The surface covered by this binder is largely hydrophobic. It belongs to a TadE-like protein from Peptococcaceae, and it brings together the helix at the start of the chain, a loop bearing isoleucine and phenylalanine, and a strand bearing lysine and another phenylalanine.

The target sequence is: MAVLFVFIIHASWLYNNFQADRAARHGAVYLGTTNNYAKAKTVAENYLAKTQIFSRTKNVSVYWNGNSPACRVETSMKTFFPGIPKILNKNNPVWSKEVQIVKEAVAPGENRYINPSEYNWR

The starting design, a helical minibinder of 64 residues, is: SEADEAIQDLEDFADEMDPDLPQAIMLKLTARLLKREIKKDPSPKNLRMAALIARMVIMMAENN

Here is the predicted structure of the unmutated complex.
Amino acid sequence: MAVLFVFIIHASWLYNNFQADRAARHGAVYLGTTNNYAKAKTVAENYLAKTQIFSRTKNVSVYWNGNSPACRVETSMKTFFPGIPKILNKNNPVWSKEVQIVKEAVAPGENRYINPSEYNWR
Amino acid sequence: SEADEAIQDLEDFADEMDPDLPQAIMLKLTARLLKREIKKDPSPKNLRMAALIARMVIMMAENN
């Protein structure tokens, strides 16, 4: 039974890492194609809202890193590890441990037309 | 039993969510797996653990 719980937490954590990375890629690509900061941020936030498990979005930042569009995503996942709040404390739950997931993605952008040799994503 | 009640609470919580959300799917799967495990081993310790896990995953999901 405890193995089941540990498996659920680790599977969800790995899944959330993968999806946070994809959310950051969506935000970076959108910024690179549109140069619209607010919409690019919203794209990444919406992706996170549709995909993450046991996790909440803390921050989404989009920016140009030189000529490369980038997006940084910060999420926080509850893990209860090692939690004091067990069944005995359900009526007065103690704050559970949260693990921060931070991902940054860099995408090709308009700088391909200005200085393509600076893109190292090939 | 306490385990049956906690698992039912988990199912009820998941049923209030958009069924296409990965979190809702995970919660329903968790409830199914907990039911399966307590059927295989209905010992008092295993029932208590199942109830604990059901309540913990609800708490993990509530503060999104």
């Amino acid at each position: 039974m405890a193995v089941l719980f540990v498996f659920i937490i680790h599977a969800s954590w790995l899944y959330n890492n993968f999806q946070a990375d994809r959310a950051a890629r969506h935000g970076a690509v959108y910024l690179g194609t549109t140069n619209n900061y607010a919409k690019a941020k919203t794209v990444a936030e919406n992706y996170l809202a549709k995909t993450q498990i046991f996790s909440r979005t803390k921050n989404v930042s989009v920016y140009w890193n030189g000529n490369s569009p980038a997006c940084r995503v910060e999420t926080s996942m509850k893990t209860f590890f090692p939690g004091i709040p067990k069944i005995l404390n359900k009526n007065n739950p103690v704050w559970s441990k949260e693990v921060q997931i931070v991902k940054e993605a860099v995408a090709p952008g308009e700088n391909r037309y200005i200085n393509p040799s600076e893109y190292n994503w090939r | 039993s306490e385990a049956d009640e906690a698992i039912q609470d988990l199912e009820d919580f998941a049923d209030e969510m958009d069924p296409d959300l990965p979190q809702a799917i995970m919660l329903k799967l968790t409830a199914r797996l907990l039911k399966r495990e307590i059927k295989k081993d209905p010992s008092p310790k295993n029932l208590r653990m199942a109830a604990l896990i059901a309540r913990m995953v609800i708490m993990m999901a509530e503060n999104n």

All structures and binding effects described here are computed, and none has been measured. The binder meets the target with its second and third helices. Each mutant is made from the working design, the best one so far, and compared with it.

We begin in the binder's third helix, with isoleucine in place of Met56, which rests against the target's Phe5 and Phe80. Given this substitution, we would expect diminished binding. The isoleucine cannot be placed reliably, but a side chain that branches beside the backbone may fit here less easily than flexible methionine. Met56 stays.

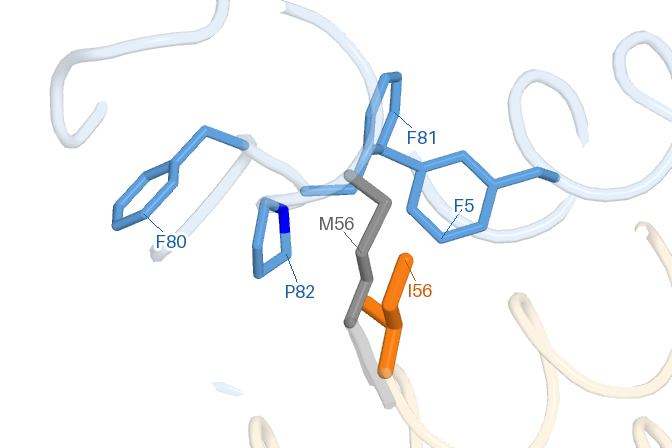
Isoleucine (orange) in place of binder Met56 (gray), with the target's Phe5, Phe80, Phe81 and Pro82 (blue). Throughout, dashed lines are the polar contacts of just the one model drawn; the text follows the consensus of the predictions, so the two can differ.

In the second helix, methionine goes in place of Gln23, which hydrogen-bonds to the backbone of target Phe54. Predicted binding is on par with the working design. Methionine lies against Phe54 instead, so nonpolar contact may make up for the lost bond. Gln23 is retained.

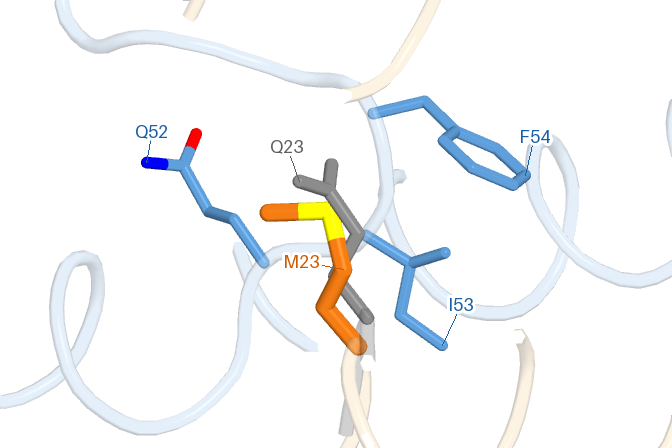
Methionine in place of binder Gln23, beside target Gln52, Ile53 and Phe54.

Now consider phenylalanine in place of Met60, which reaches the target's Phe5, Ile9, Phe54, Lys78 and Phe80. This mutant is modelled to engage the target less strongly and is set aside. Its geometry is uncertain, though a rigid ring plausibly struggles where several target segments converge.

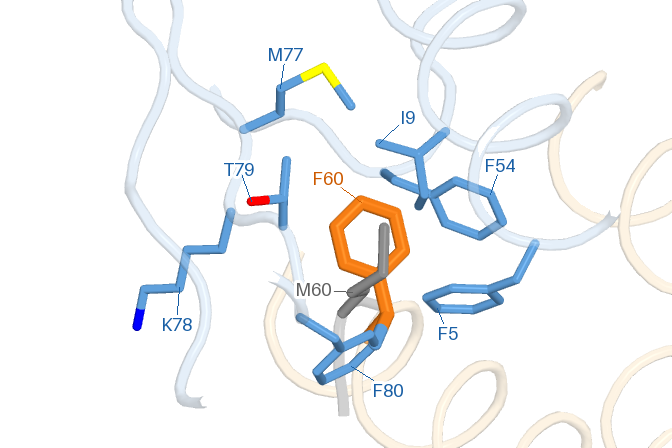
Phenylalanine in place of binder Met60, among target residues including Phe5, Ile9, Phe54 and Phe80.

Valine in place of Ala50 enlarges a side chain that touches target Met1. The prediction flags it as probably looser than the working design, so alanine stays. No dependable arrangement emerges for valine; crowding and its weaker preference for helices are both possible causes.

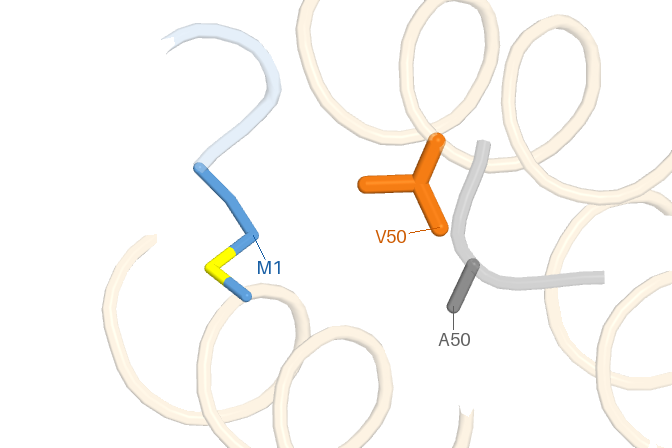
Valine in place of binder Ala50, near target Met1.

At the binder's tail, serine goes in place of Asn64, which only grazes target Phe54, Ser55 and Arg56. In the model, this looks like neither a better nor a worse binder. Serine contacts Phe54 and Ser55 and hydrogen-bonds to their backbone, perhaps merely replacing bonds to water. Asn64 remains.

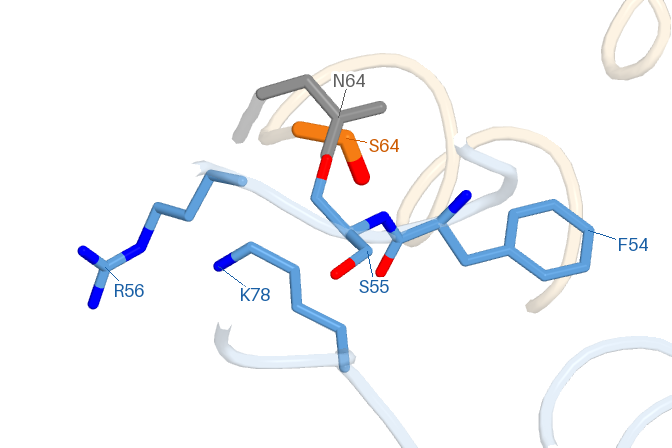
Serine in place of binder Asn64, with target Phe54, Ser55, Arg56 and Lys78.

One position earlier comes serine in place of Asn63, which leans on target Lys78. We would expect binding to be essentially unaltered. Serine keeps the contact and adds a hydrogen bond to the lysine, a reminder that an extra bond need not bring a net gain. The substitution is not kept.

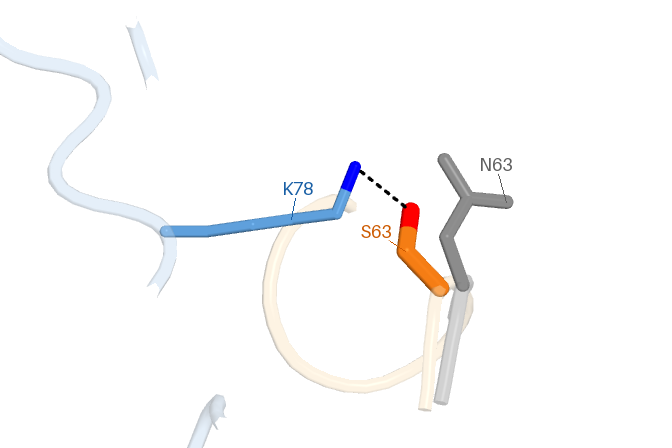
Serine in place of binder Asn63, beside target Lys78.

Isoleucine in place of Leu52 reshapes a side chain lying against target Ile87. Computed binding is about level with the working design, which keeps its leucine. Isoleucine scarcely reaches Ile87, suggesting that this contact contributes little.

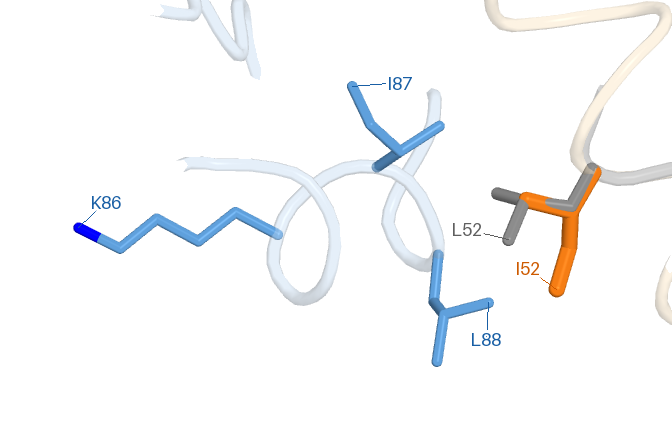
Isoleucine in place of binder Leu52, with target Lys86, Ile87 and Leu88.

Returning to the target's Phe5 and Phe80, we have phenylalanine in place of Met56, which touches both. The mutant is predicted to engage less strongly and is dropped. The ring has no well-defined placement, but this result and the isoleucine one together suggest limited room for bulky, inflexible groups.

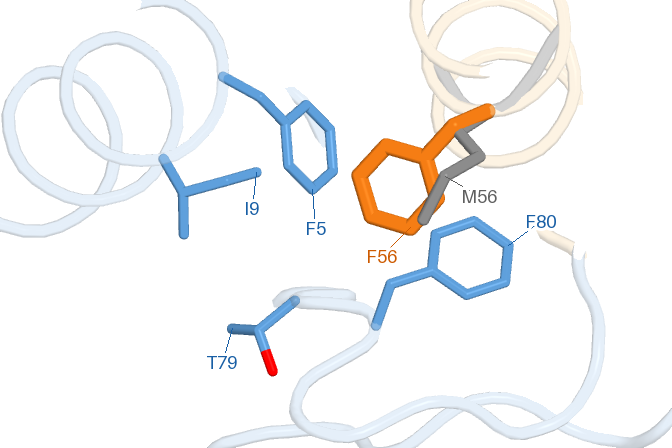
Phenylalanine in place of binder Met56, overlaid on the earlier design's pose, with target Phe5, Ile9, Thr79 and Phe80.

Next is isoleucine in place of Leu34, a second-helix residue touching target Met1 and Leu4. The prediction marks it as probably tighter. Isoleucine retains only the Met1 contact, so the contacts alone do not explain the gain. The working design now carries Ile34.

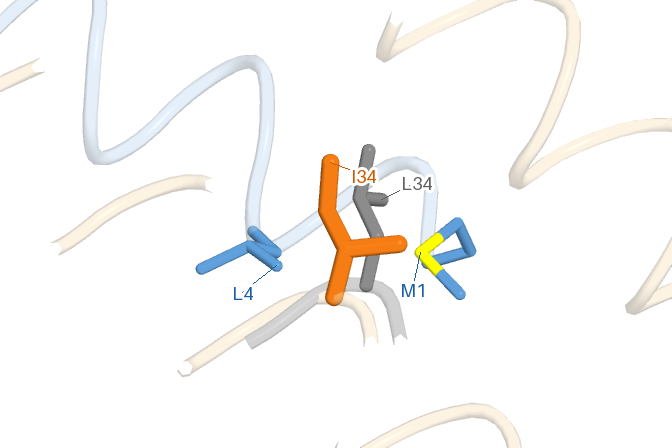
Isoleucine in place of binder Leu34, with target Met1 and Leu4.

Alanine in place of Pro22 alters the start of that helix, where proline meets target Tyr15, Thr51 and Ile53. In the model, this looks like a far worse binder, and proline stays. Alanine's position is unresolved. Proline's ring may both supply a compact nonpolar surface and steady the backbone as the helix begins.

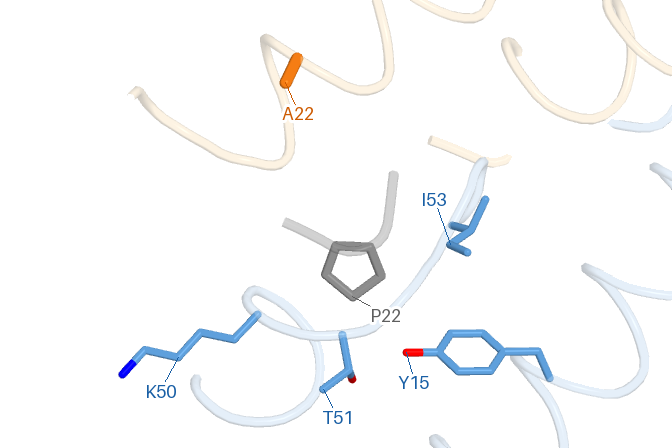
Alanine in place of binder Pro22, overlaid on the earlier design's pose, with target Tyr15, Lys50, Thr51 and Ile53.

Take leucine in place of Asn46, a third-helix residue that touches target Met1 in the working design. Given this change, we would expect greatly diminished binding. Leucine cannot be located with confidence, which leaves the cause open, but a hydrophobic neighbor evidently does not guarantee that a hydrophobic substitution will suit. Asn46 is kept.

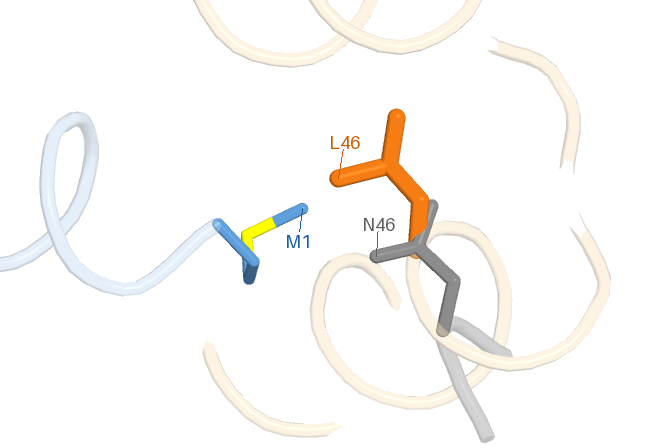
Leucine in place of binder Asn46, near target Met1.

Tryptophan in place of Leu27 changes a second-helix contact with target Phe54. Predicted binding is much worse than that of the working design, so leucine remains. Without a trustworthy structure, we can only infer that the large indole is hard to accommodate beside a ring that other binder residues already surround.

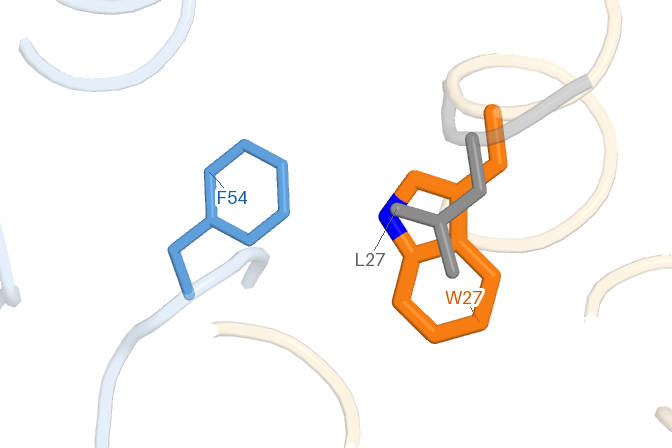
Tryptophan in place of binder Leu27, beside target Phe54.

Now comes tyrosine in place of Leu52, which has no consistent target contact in the current working design. The mutant is computed to engage less strongly and is not adopted. Tyrosine finds no lasting partner either, so direct contacts do not account for the loss.

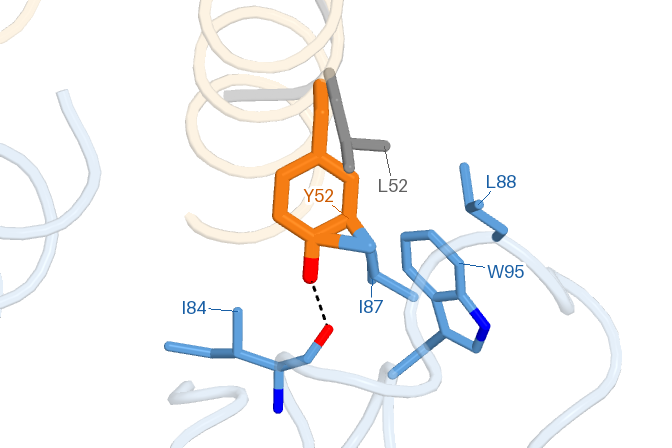
Tyrosine in place of binder Leu52, with target Ile84, Ile87, Leu88 and Trp95.

Valine in place of Thr30 exchanges a hydroxyl for a methyl where the second helix meets target Ile8. The model flags this as probably tighter. Valine keeps that contact, while binder Gln23 now rests on target Phe54 and binder Met60 reaches target Thr79. A similarly shaped but wholly nonpolar group likely suits Ile8 better. Val30 joins Ile34 in the working design.

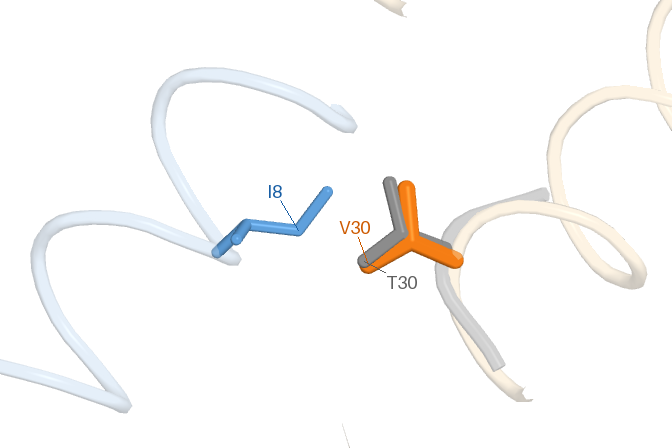
Valine in place of binder Thr30, beside target Ile8.

Next, glutamate goes in place of Ile34, which sits against target Met1. This looks like a worse binder in the prediction, and Ile34 stays. Glutamate only brushes Met1 and Leu4, probably because its charge is ill matched to them. Farther away, binder Gln23 stops resting on target Phe54, and binder Asn64 loses both its contact with target Met77 and its hydrogen bond to the backbone of target Lys78.

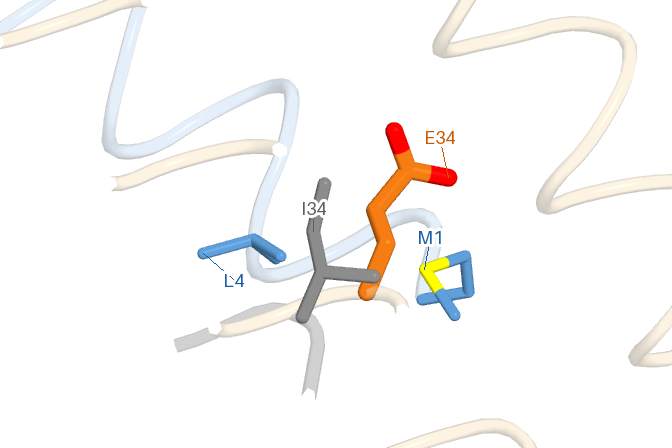
Glutamate in place of binder Ile34, with target Met1 and Leu4.

Serine in place of Met56 shortens a side chain that now touches target Phe5, Phe80 and Ile84. Here we would expect improved binding. Serine still contacts Phe5 and hydrogen-bonds to the Phe80 backbone. Binder Asn63 also gains contact with Phe80, while binder Val57 and Asn64 part from target Phe5 and Met77, respectively. A small polar group may allow an approach to the target backbone that methionine, isoleucine and phenylalanine hinder, although the latter two were tried in an earlier design. Ser56 is carried forward.

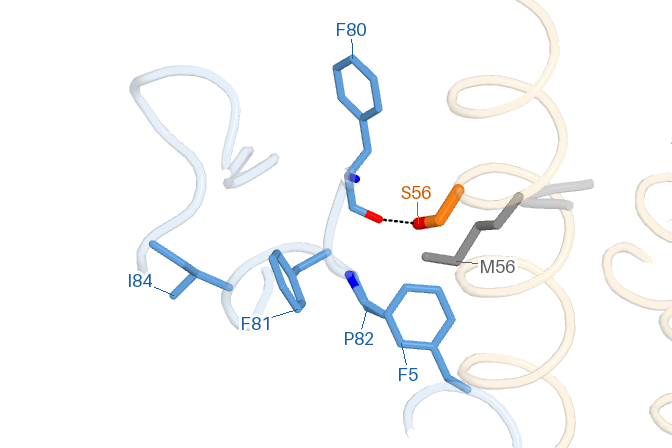
Serine in place of binder Met56, with target residues including Phe5, Phe80 and Ile84.

Consider serine in place of Glu37, a second-helix residue lying against target Met1. Modelled binding is worse than that of the working design, so glutamate stays. Serine still touches Met1, but binder Ala50 no longer does, and binder Ser56 and Asn63 lose their respective hydrogen bond and contact with target Phe80. Binder Val57 and Asn64 regain target Phe5 and Met77. The longer glutamate may help set how the whole binder sits.

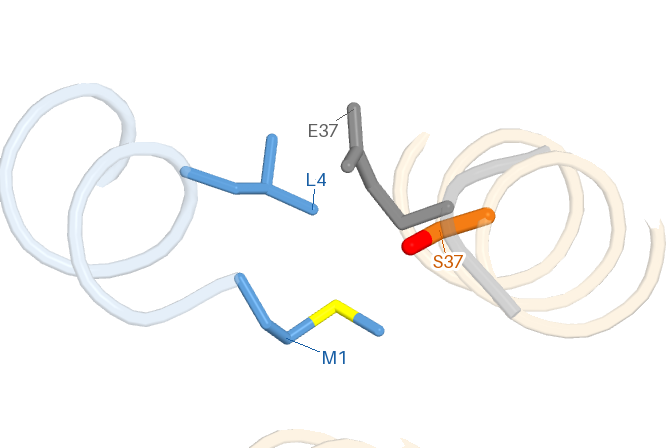
Serine in place of binder Glu37, with target Met1 and Leu4.

The best design overall thus has valine in place of Thr30, isoleucine in place of Leu34 and serine in place of Met56. It is predicted to bind far better than the starting design, and its interface is modelled with confidence.

Its sequence is: SEADEAIQDLEDFADEMDPDLPQAIMLKLVARLIKREIKKDPSPKNLRMAALIARSVIMMAENN

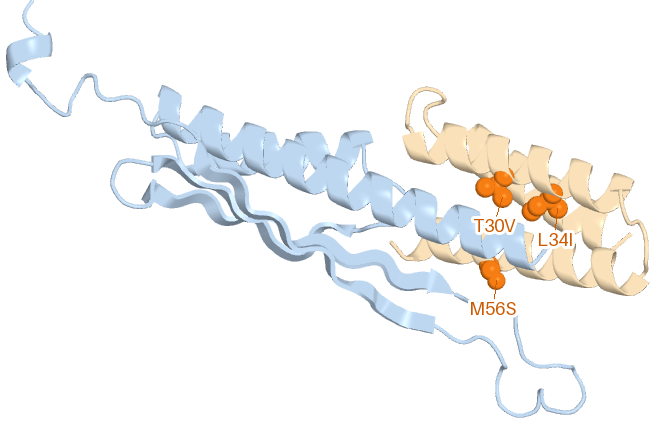
The final complex, with the target pale blue, the binder pale orange and the substituted Val30, Ile34 and Ser56 side chains as orange spheres.

What, then, does this target want? The predictions favor a mostly nonpolar binding face built from moderately sized side chains. On the binder's second helix, that means proline at 22 against target Thr51 and Ile53, leucine at 27 against target Phe54, valine at 30 against target Ile8 and isoleucine at 34 against target Met1. Around that same methionine, they favor keeping the binder's Glu37, Asn46 and small Ala50. On the third helix, they favor flexible methionine at 60 among target Phe5, Ile9 and Phe54, and a small hydrogen-bonding serine at 56 beside the backbone of target Phe80.

Binder positions 23, 63 and 64 tolerate the substitutions tried, and 52 accepts isoleucine but not tyrosine. The predictions argue against aromatic bulk at 27, 56 and 60, branching beside the backbone at 50 and 56, negative charge at 34 and shortening to serine at 37. The heaviest predicted penalties come from alanine at 22, tryptophan at 27 and leucine at 46.